The target is an AraC effector-binding domain-containing protein from Bacillota.

Target sequence: MEYQIEVREIEPVRVVFMKYRGIVAKANKVFPNVFKSVRGKTNGAPFFSYQSMNPKTGFGELELCVPTEEIPAGNGIEVKEMPRIKAICVTHRGSYETIELAYAAIDEYAAVHELRLAAPFREVFIKGPGMIFKGNPAQYITEIQFPIMEG

Starting minibinder sequence: QNEAYKEFTPEQKKIVDELKKEFEKIKKKYGADNHEKVFEKFKEVVKKYPDKNFLFLIFGFPPRLLQ

This is the structural model for those sequences.
């Protein structure tokens, strides 16, 4: 799989979010609560913002985010403005089973260009499964935005 | 079966059940492998439902029609 890599500035965005610490694959059981807390318009694709993730165990520390200007309703739902970041960006097309290839491409790009990667990094679900209708995994689109340290 | 479905309101469950039935009817009528036609016909059914946030939740987002 050939990736087109770009370094891009990501504009601030207001999100409603829930903190999650656990097995990442199980986050889909709570993520609907964040999305349902928005009683109106969203301002873009939802995303996970990862402080950390252990690839051996699948355990992660992350925020489950929905861009919106709306005031959320629900227990455990918080609001903040995500910061402006400069990030290595890669768009992964296809199943999540192969998304590790995109992360490998980011690691290689950072090594070649002597860039330091930082947390938190984001997985933006441009096109993904619904909670009921999963769709075709080959048509999923996920953008990975991996911040870099400047200086 | 589906953990998210269990948490839906009765009205939301009704919408999901109706959409599943319509999707199966379309696949049977046009052939499950006729992906483009099935998608086009299903989009027309989905347009009838006004709650766009709920549609995004159950279909994933953004569907081309709902952008």
């Amino acid at each position: 799989m050939e990736y087109q890599i770009e370094v891009r500035e990501i504009e601030p965005v207001r999100v409603v979010f829930m903190k999650y610490r656990g097995i990442v694959a199980k986050a889909n059981k709570v993520f609907p609560n964040v999305f349902k807390s928005v009683r109106g318009k969203t301002n873009g694709a939802p995303f996970f913002s990862y402080q950390s993730m252990n690839p051996k165990t699948g355990f992660g520390e992350l925020e489950l985010c929905v861009p919106t200007e709306e005031i959320p309703a629900g227990n455990g739902i918080e609001v903040k403005e995500m910061p402006r970041i400069k990030a290595i960006c890669v768009t992964h097309r296809g199943s999540y089973e192969t998304i590790e290839l995109a992360y490998a491409a980011i690691d290689e790009y950072a090594a070649v260009h002597e860039l330091r990667l930082a947390a938190p990094f984001r997985e933006v679900f441009i096109k993904g499964p619904g909670m009921i209708f999963k769709g075709n995994p080959a048509q999923y689109i996920t953008e990975i935005q991996f911040p870099i340290m400047e200086g | 079966q589906n953990e998210a479905y269990k948490e839906f309101t009765p009205e939301q469950k009704k919408i999901v059940d109706e959409l599943k039935k319509e999707f199966e009817k379309i696949k049977k009528k046009y052939g499950a492998d006729n992906h483009e036609k099935v998608f086009e016909k299903f989009k027309e059914v989905v347009k009838k439902y006004p709650d766009k946030n709920f549609l995004f939740l159950i279909f994933g987002f953004p569907p081309r029609l709902l952008q």

All structures and binding effects described here are computed estimates, and confirming them would take experiments.

## Variant 1: Asn53Ser

Asn53Ser, in the binder's fourth helix, leaves it a weaker binder by prediction. Serine keeps the position polar but trades an amide for a shorter hydroxyl side chain. Neither version can be placed reliably on the target, so no specific contact explains the loss. The starting design remains the template, meaning the best design so far, on which each new mutation is made.

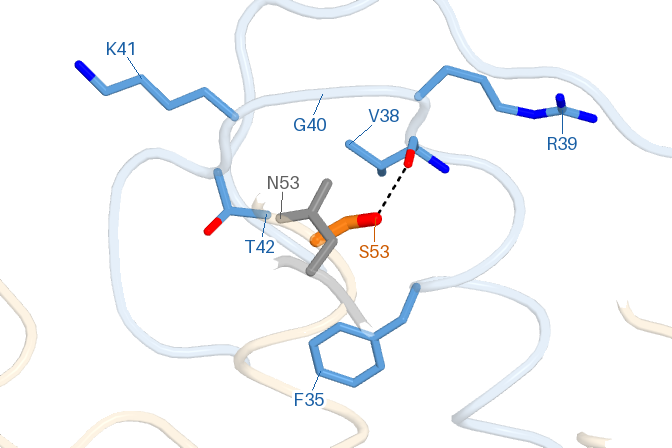
Binder mutation Asn53Ser, with the old side chain in gray, the new one in orange and target residues, including Phe35, Val38 and Thr42, in blue. Dashes in these pictures mark polar contacts in a single prediction; the text goes by what most predictions agree on, which may be fewer bonds.

## Variant 2: Ile58Glu

The predicted effect of Ile58Glu on affinity is detrimental. A branched hydrocarbon in the fourth helix becomes a negatively charged side chain, which is costly to remove from water. That could matter if the position is buried, but the binding geometry is uncertain both before and after the mutation. The template keeps isoleucine.

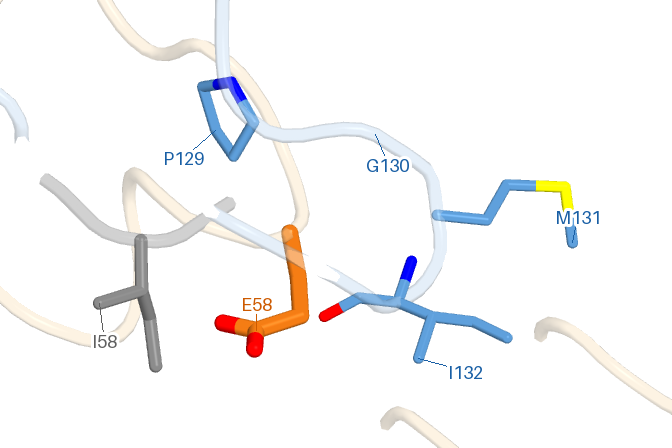
Ile58Glu, with the old binder laid onto the new pose, beside target Pro129, Gly130, Met131 and Ile132.

## Variant 3: Ile58Trp

Ile58Trp appears detrimental to predicted binding. Tryptophan keeps this helix position largely hydrophobic while adding a broad, rigid ring system. With no dependable model of either complex, a poor steric fit is only a possibility, but hydrophobic character alone does not seem to be enough to replace isoleucine.

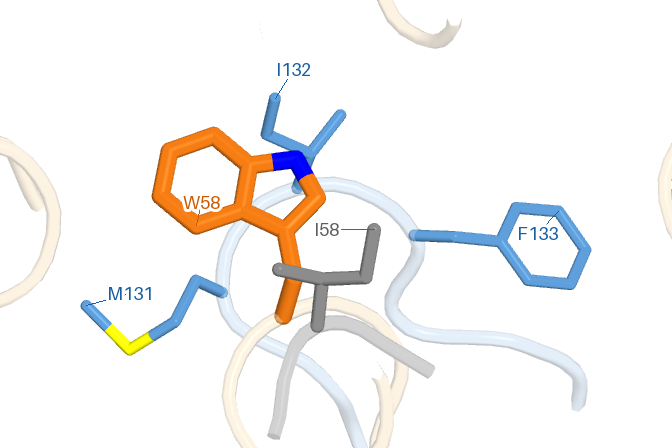
Ile58Trp shown with target Met131, Ile132 and Phe133.

## Variant 4: Phe61Met

The thing to know about Phe61Met is that it is expected to leave the strength of the interaction about the same. Unlike the template, this variant settles into a defined position, with the methionine, in the loop after the fourth helix, lying against target Lys127 and Phe133. A flexible nonpolar side chain seems acceptable here, but it brings no clear advantage and is not carried forward.

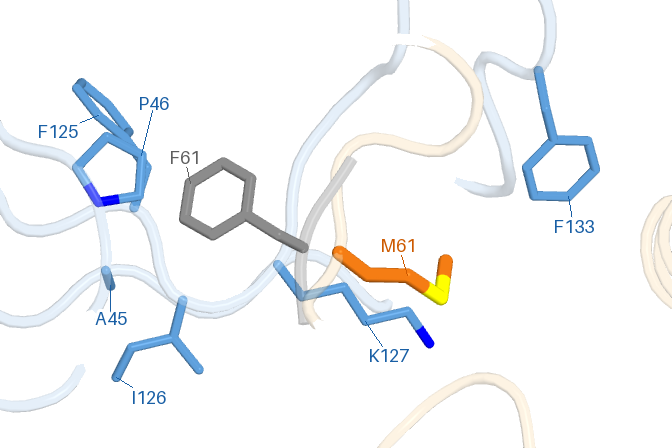
Phe61Met among target residues including Phe125, Ile126, Lys127 and Phe133.

## Variant 5: Leu19Gln

The computed binding call for Leu19Gln is a loss. The mutation puts a polar amide in place of a hydrophobic side chain in the binder's second helix. It might disturb either the binder's own packing or a nonpolar contact with the target, and since neither design docks convincingly, the two cannot be told apart. Leucine stays.

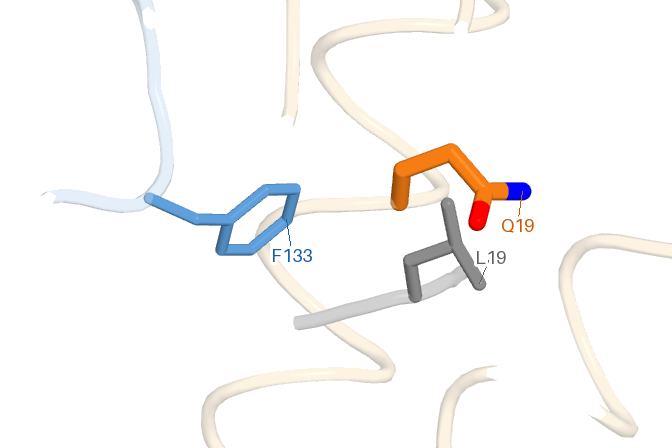
Leu19Gln shown with target Phe133.

## Variant 6: Ile58Gln

Ile58Gln is predicted to leave the design a weaker binder. There are no trustworthy contacts to compare on either side of the mutation. Glutamine is close to glutamate in shape but neutral, so the loss with both suggests that charge is not the whole problem at this position. The template is unchanged.

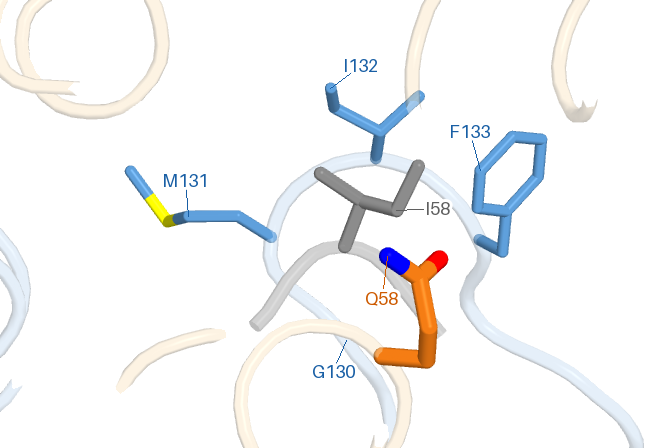
Ile58Gln beside the target stretch from Gly130 to Phe133.

## Variant 7: Ile58Tyr

The expected effect of Ile58Tyr on affinity is detrimental. Tyrosine brings a flat ring tipped with a hydroxyl to the fourth helix. As with tryptophan, the ring may be a poor match for the space isoleucine occupies, although the binder's placement is too uncertain to show it. The mutation is set aside.

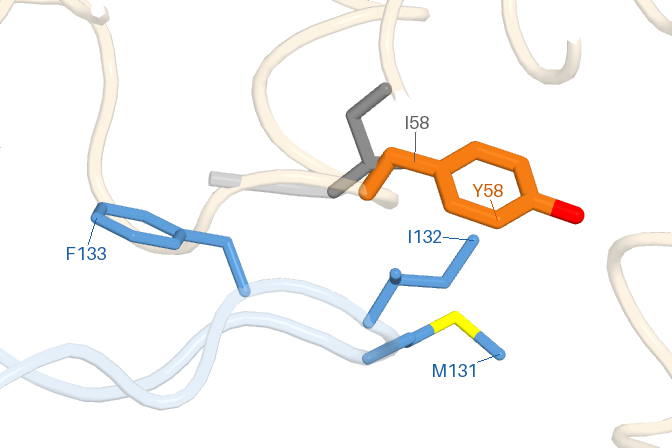
Ile58Tyr with target Met131, Ile132 and Phe133.

## Variant 8: Ile58Phe

Ile58Phe appears detrimental to binding in the models, again without a reliable bound structure. Phenylalanine lacks tyrosine's hydroxyl, so that group cannot be the sole reason aromatic residues fare worse. With charged, neutral polar and aromatic replacements all behind, the likeliest reading is that the position suits isoleucine's compact aliphatic shape.

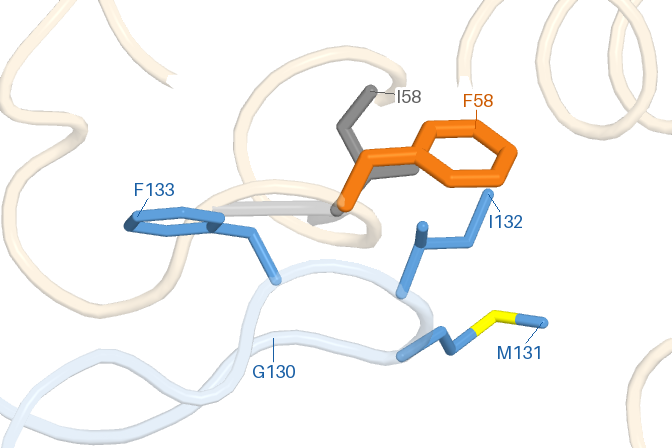
Ile58Phe alongside target Gly130, Met131, Ile132 and Phe133.

## Variant 9: Leu57Arg

The thing to know about Leu57Arg is that it weakens the predicted interaction with the target. A medium-sized nonpolar residue in the fourth helix becomes long and positively charged. Lost hydrophobic packing is a plausible cause, but neither complex is defined well enough to confirm it. The starting design is still the template.

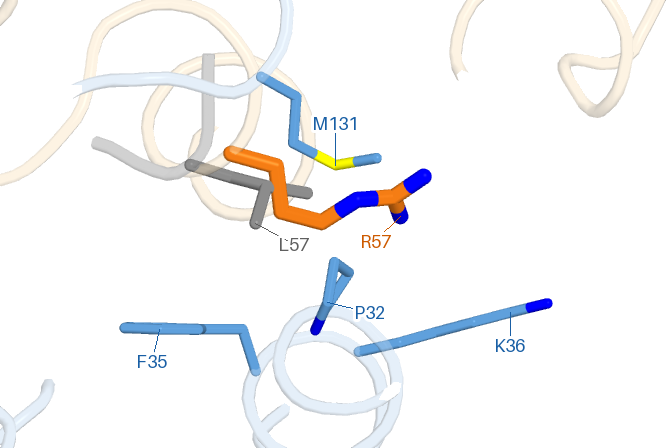
Leu57Arg shown with target Pro32, Phe35, Lys36 and Met131.

## Variant 10: Pro62Ser

The computed binding call for Pro62Ser is a gain. With proline in this loop position, the binder has no well-defined place on the target. With serine it does, and the new residue rests against target Ile126 and forms a main-chain hydrogen bond with it.

Proline has no backbone NH and restricts the shape of the chain. Replacing it probably frees the loop to pair with the target strand that carries Ile126. Pro62Ser becomes part of the template.

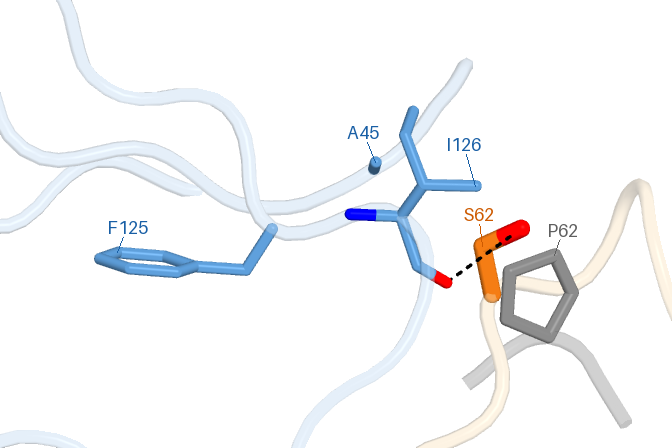
Pro62Ser beside target Ala45, Phe125 and Ile126.

## Variant 11: Phe23Leu

Phe23Leu leaves the design an about equally good binder by prediction. In the template, this second-helix phenylalanine has no consistent contact with the target, whereas leucine reaches target Phe133. Binder His35 also gains packing and a hydrogen bond with target Asn136, and binder Phe39 meets target Lys127, but binder Phe42 loses touch with target Phe133. The contacts seem to be redistributed without net benefit, and the template keeps Phe23.

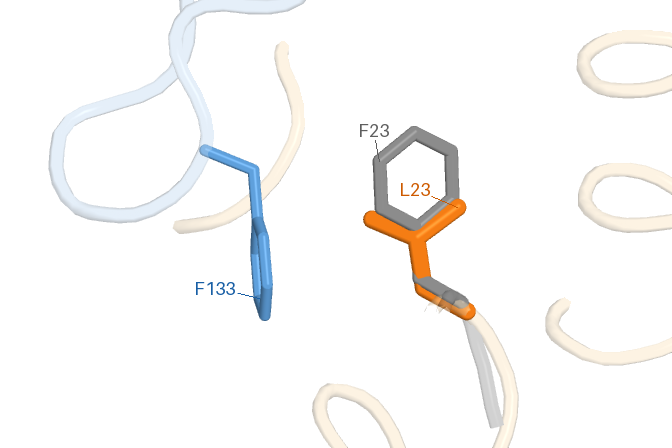
Phe23Leu, with the old binder laid onto the new pose, next to target Phe133.

## Variant 12: Lys20Glu

The modelled effect of Lys20Glu on affinity is detrimental. The lysine, in the second helix, lies against target Phe133, and with glutamate the binder can no longer be positioned with confidence. Lysine's long hydrocarbon stem and positive tip both suit an aromatic neighbor, so a shorter, negative side chain is probably a poorer partner. Lys20 is retained.

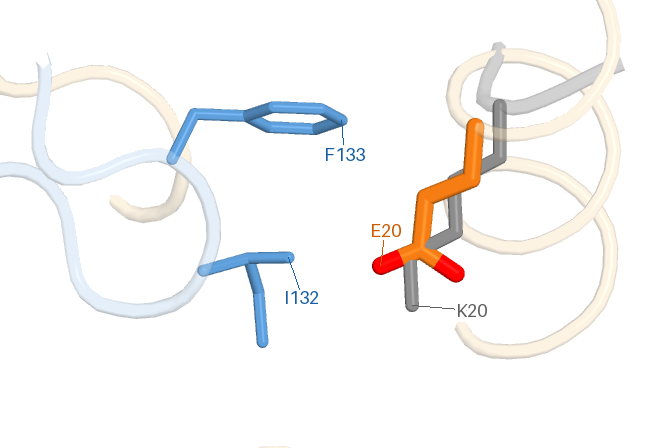
Lys20Glu shown with target Ile132 and Phe133.

## Variant 13: Phe59Thr

Phe59Thr appears strongly beneficial to predicted binding. The residue's own contacts, at the end of the fourth helix, do not explain this: both versions touch target Phe133 and hydrogen-bond through their backbone to target Lys127. The differences lie elsewhere. Binder Phe23 now meets target Phe133, binder Phe39 meets target Lys127, and the backbone of binder His35 hydrogen-bonds to target Gln139.

The smaller threonine may let the second and third helices seat better against the target. Similar contacts brought no benefit with Phe23Leu, however, so relief of crowding may also matter. The template now carries Phe59Thr/Pro62Ser.

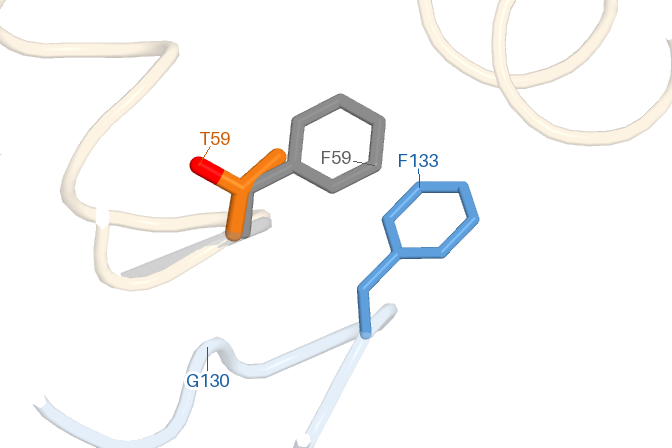
Phe59Thr beside target Gly130 and Phe133.

## Variant 14: Phe61Gln

The thing to know about Phe61Gln is that it is predicted to weaken the interaction greatly. Both side chains lie against target Lys127, but a polar amide probably covers the lysine's hydrocarbon stem much less well than a ring does. Binder Glu7 gains a salt bridge to target Lys36, and binder Asn53 a hydrogen bond to the backbone of target Val38. These additions do not compensate, and the mutation is dropped.

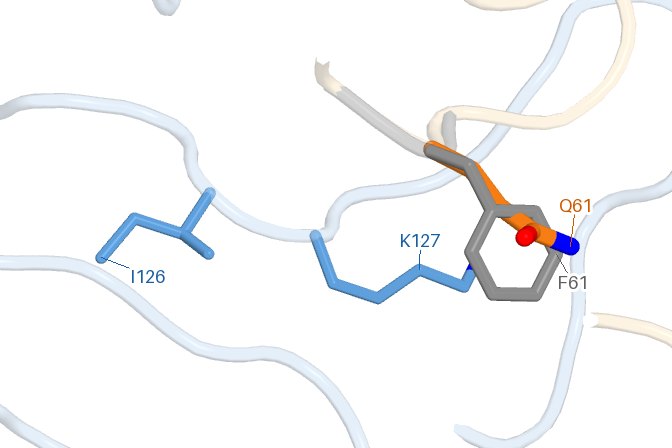
Phe61Gln with target Ile126 and Lys127.

## Variant 15: Phe61Leu

The computed binding call for Phe61Leu is a loss, though a smaller one than for glutamine. Leucine keeps the contact with target Lys127. Binder Asn53 adds hydrogen bonds to the backbone of target Phe35 and Val38, and binder Leu57 reaches target Phe35.

Nonpolar character thus seems to supply only part of what this position needs. Methionine was tolerated in the starting design, which suggests that reach or shape counts too and that the shorter, forked leucine fits less well. Phe61 stays.

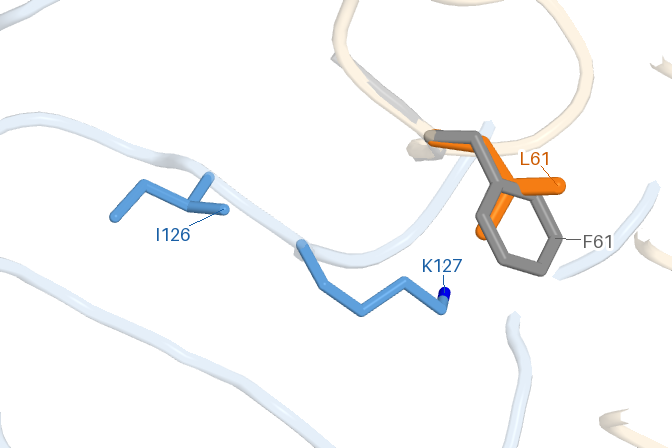
Phe61Leu with target Ile126 and Lys127.

## Variant 16: Phe39Val

Phe39Val is expected to leave the design a weaker binder. From the third helix, phenylalanine spans target Lys127 and Gln139, while valine touches only Gln139. The hydrogen bond from the backbone of binder His35 to target Gln139 also disappears. Valine is probably too short to bridge the site, and its lower helix propensity may add to the cost. The template keeps Phe39.

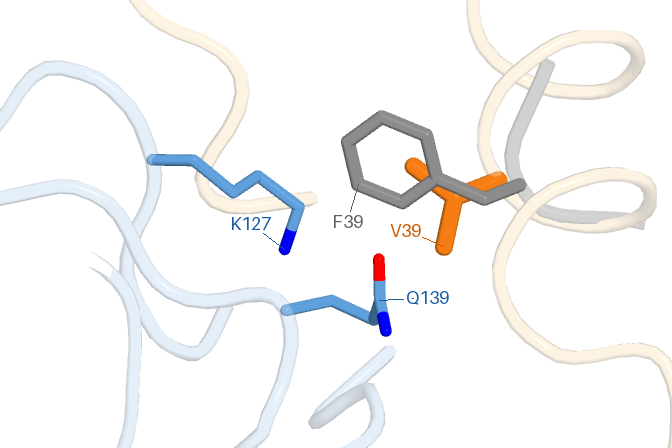
Phe39Val shown with target Lys127 and Gln139.

## Variant 17: Gly60Asp

The predicted effect of Gly60Asp on affinity is severely detrimental. Glycine, just past the fourth helix, forms a main-chain hydrogen bond with target Gly128. Aspartate loses that bond and contacts target Gly135 instead, while binder Phe56 parts from target Phe125. Glycine allows close backbone approach and conformations that other residues resist, so a charged side chain probably forces this turn out of place. Gly60 is retained.

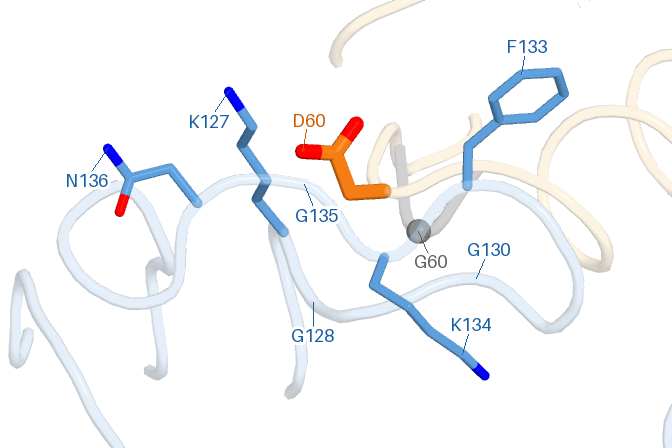
Gly60Asp among target residues including Lys127, Gly128, Phe133 and Gly135.

## Variant 18: Val16Glu

Val16Glu appears inconsequential for predicted binding. Either residue, in the second helix, touches target Ile132. Binder Phe8 shifts from target Ile132 to Met131, binder Leu57 gains contact with target Phe35, and binder Asn53 hydrogen-bonds to that residue's backbone. Glutamate may pack with its stem while keeping its charge in water, as is possible at the rim of an interface. The template keeps valine.

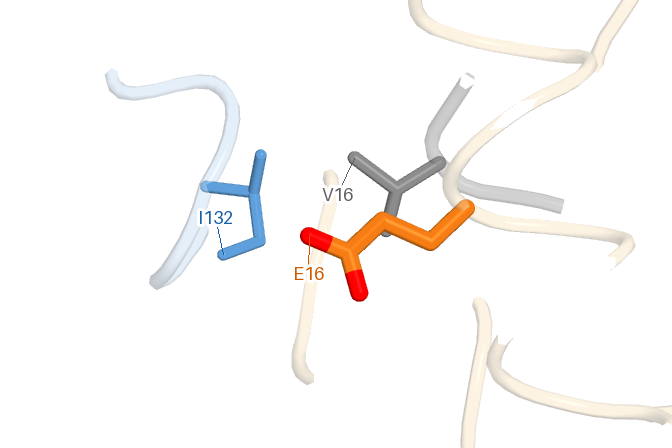
Val16Glu next to target Ile132.

## The resulting design

The best design is Phe59Thr/Pro62Ser. It is predicted to bind far better than the starting design, and its interface is modelled with confidence.

Final sequence: QNEAYKEFTPEQKKIVDELKKEFEKIKKKYGADNHEKVFEKFKEVVKKYPDKNFLFLITGFSPRLLQ

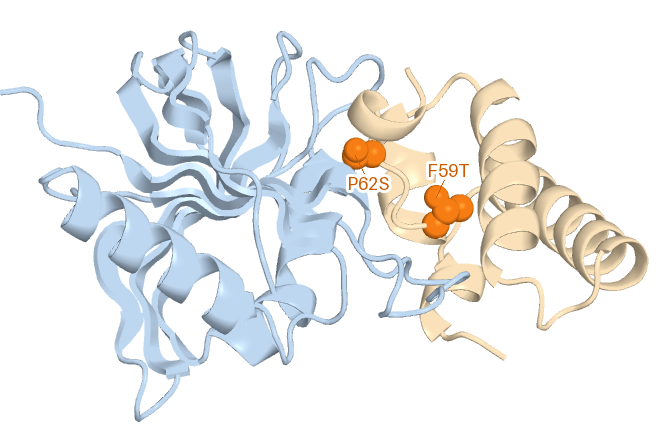
The whole final complex, with the target in pale blue, the binder in pale orange and the mutated side chains, Thr59 and Ser62, as orange spheres.

## What this target wants from a binder

The predictions favor a binder whose main chain pairs with the target strand and loop running from Ile126 to Phe133. Binder Leu57 makes backbone hydrogen bonds with target Met131, Ile58 with target Ile132 and Phe133, Gly60 with target Gly128, and Ser62 with target Ile126. This binder segment does best with threonine in place of phenylalanine at 59, glycine at 60 and serine in place of proline at 62.

Around those bonds, the models favor mostly nonpolar packing. Binder Leu19, Lys20, Phe23 and Phe42 surround target Phe133, and binder Phe56 covers target Phe35, Pro46 and Phe125. Aliphatic residues suit binder positions 57 and 58, where leucine meets target Pro32 and Met131 and isoleucine meets target Ile132. Phenylalanines at binder positions 39 and 61 suit target Lys127, with methionine a possible alternative at 61. Binder Arg64 forms a salt bridge with target Glu143 but also sits near the positive target Arg8, and no variant tests its net value.

The predictions argue against polar or charged replacements at binder positions 19, 57 and 58, aromatic rings at 58, glutamate at 20, valine at 39, serine at 53 and leucine at 61. The heaviest computed penalties fall on aspartate at 60 and glutamine at 61, while glutamate at 16 and leucine at 23 are tolerated. Extra polar contacts elsewhere are not expected to make up for a poorer fit against target Lys127.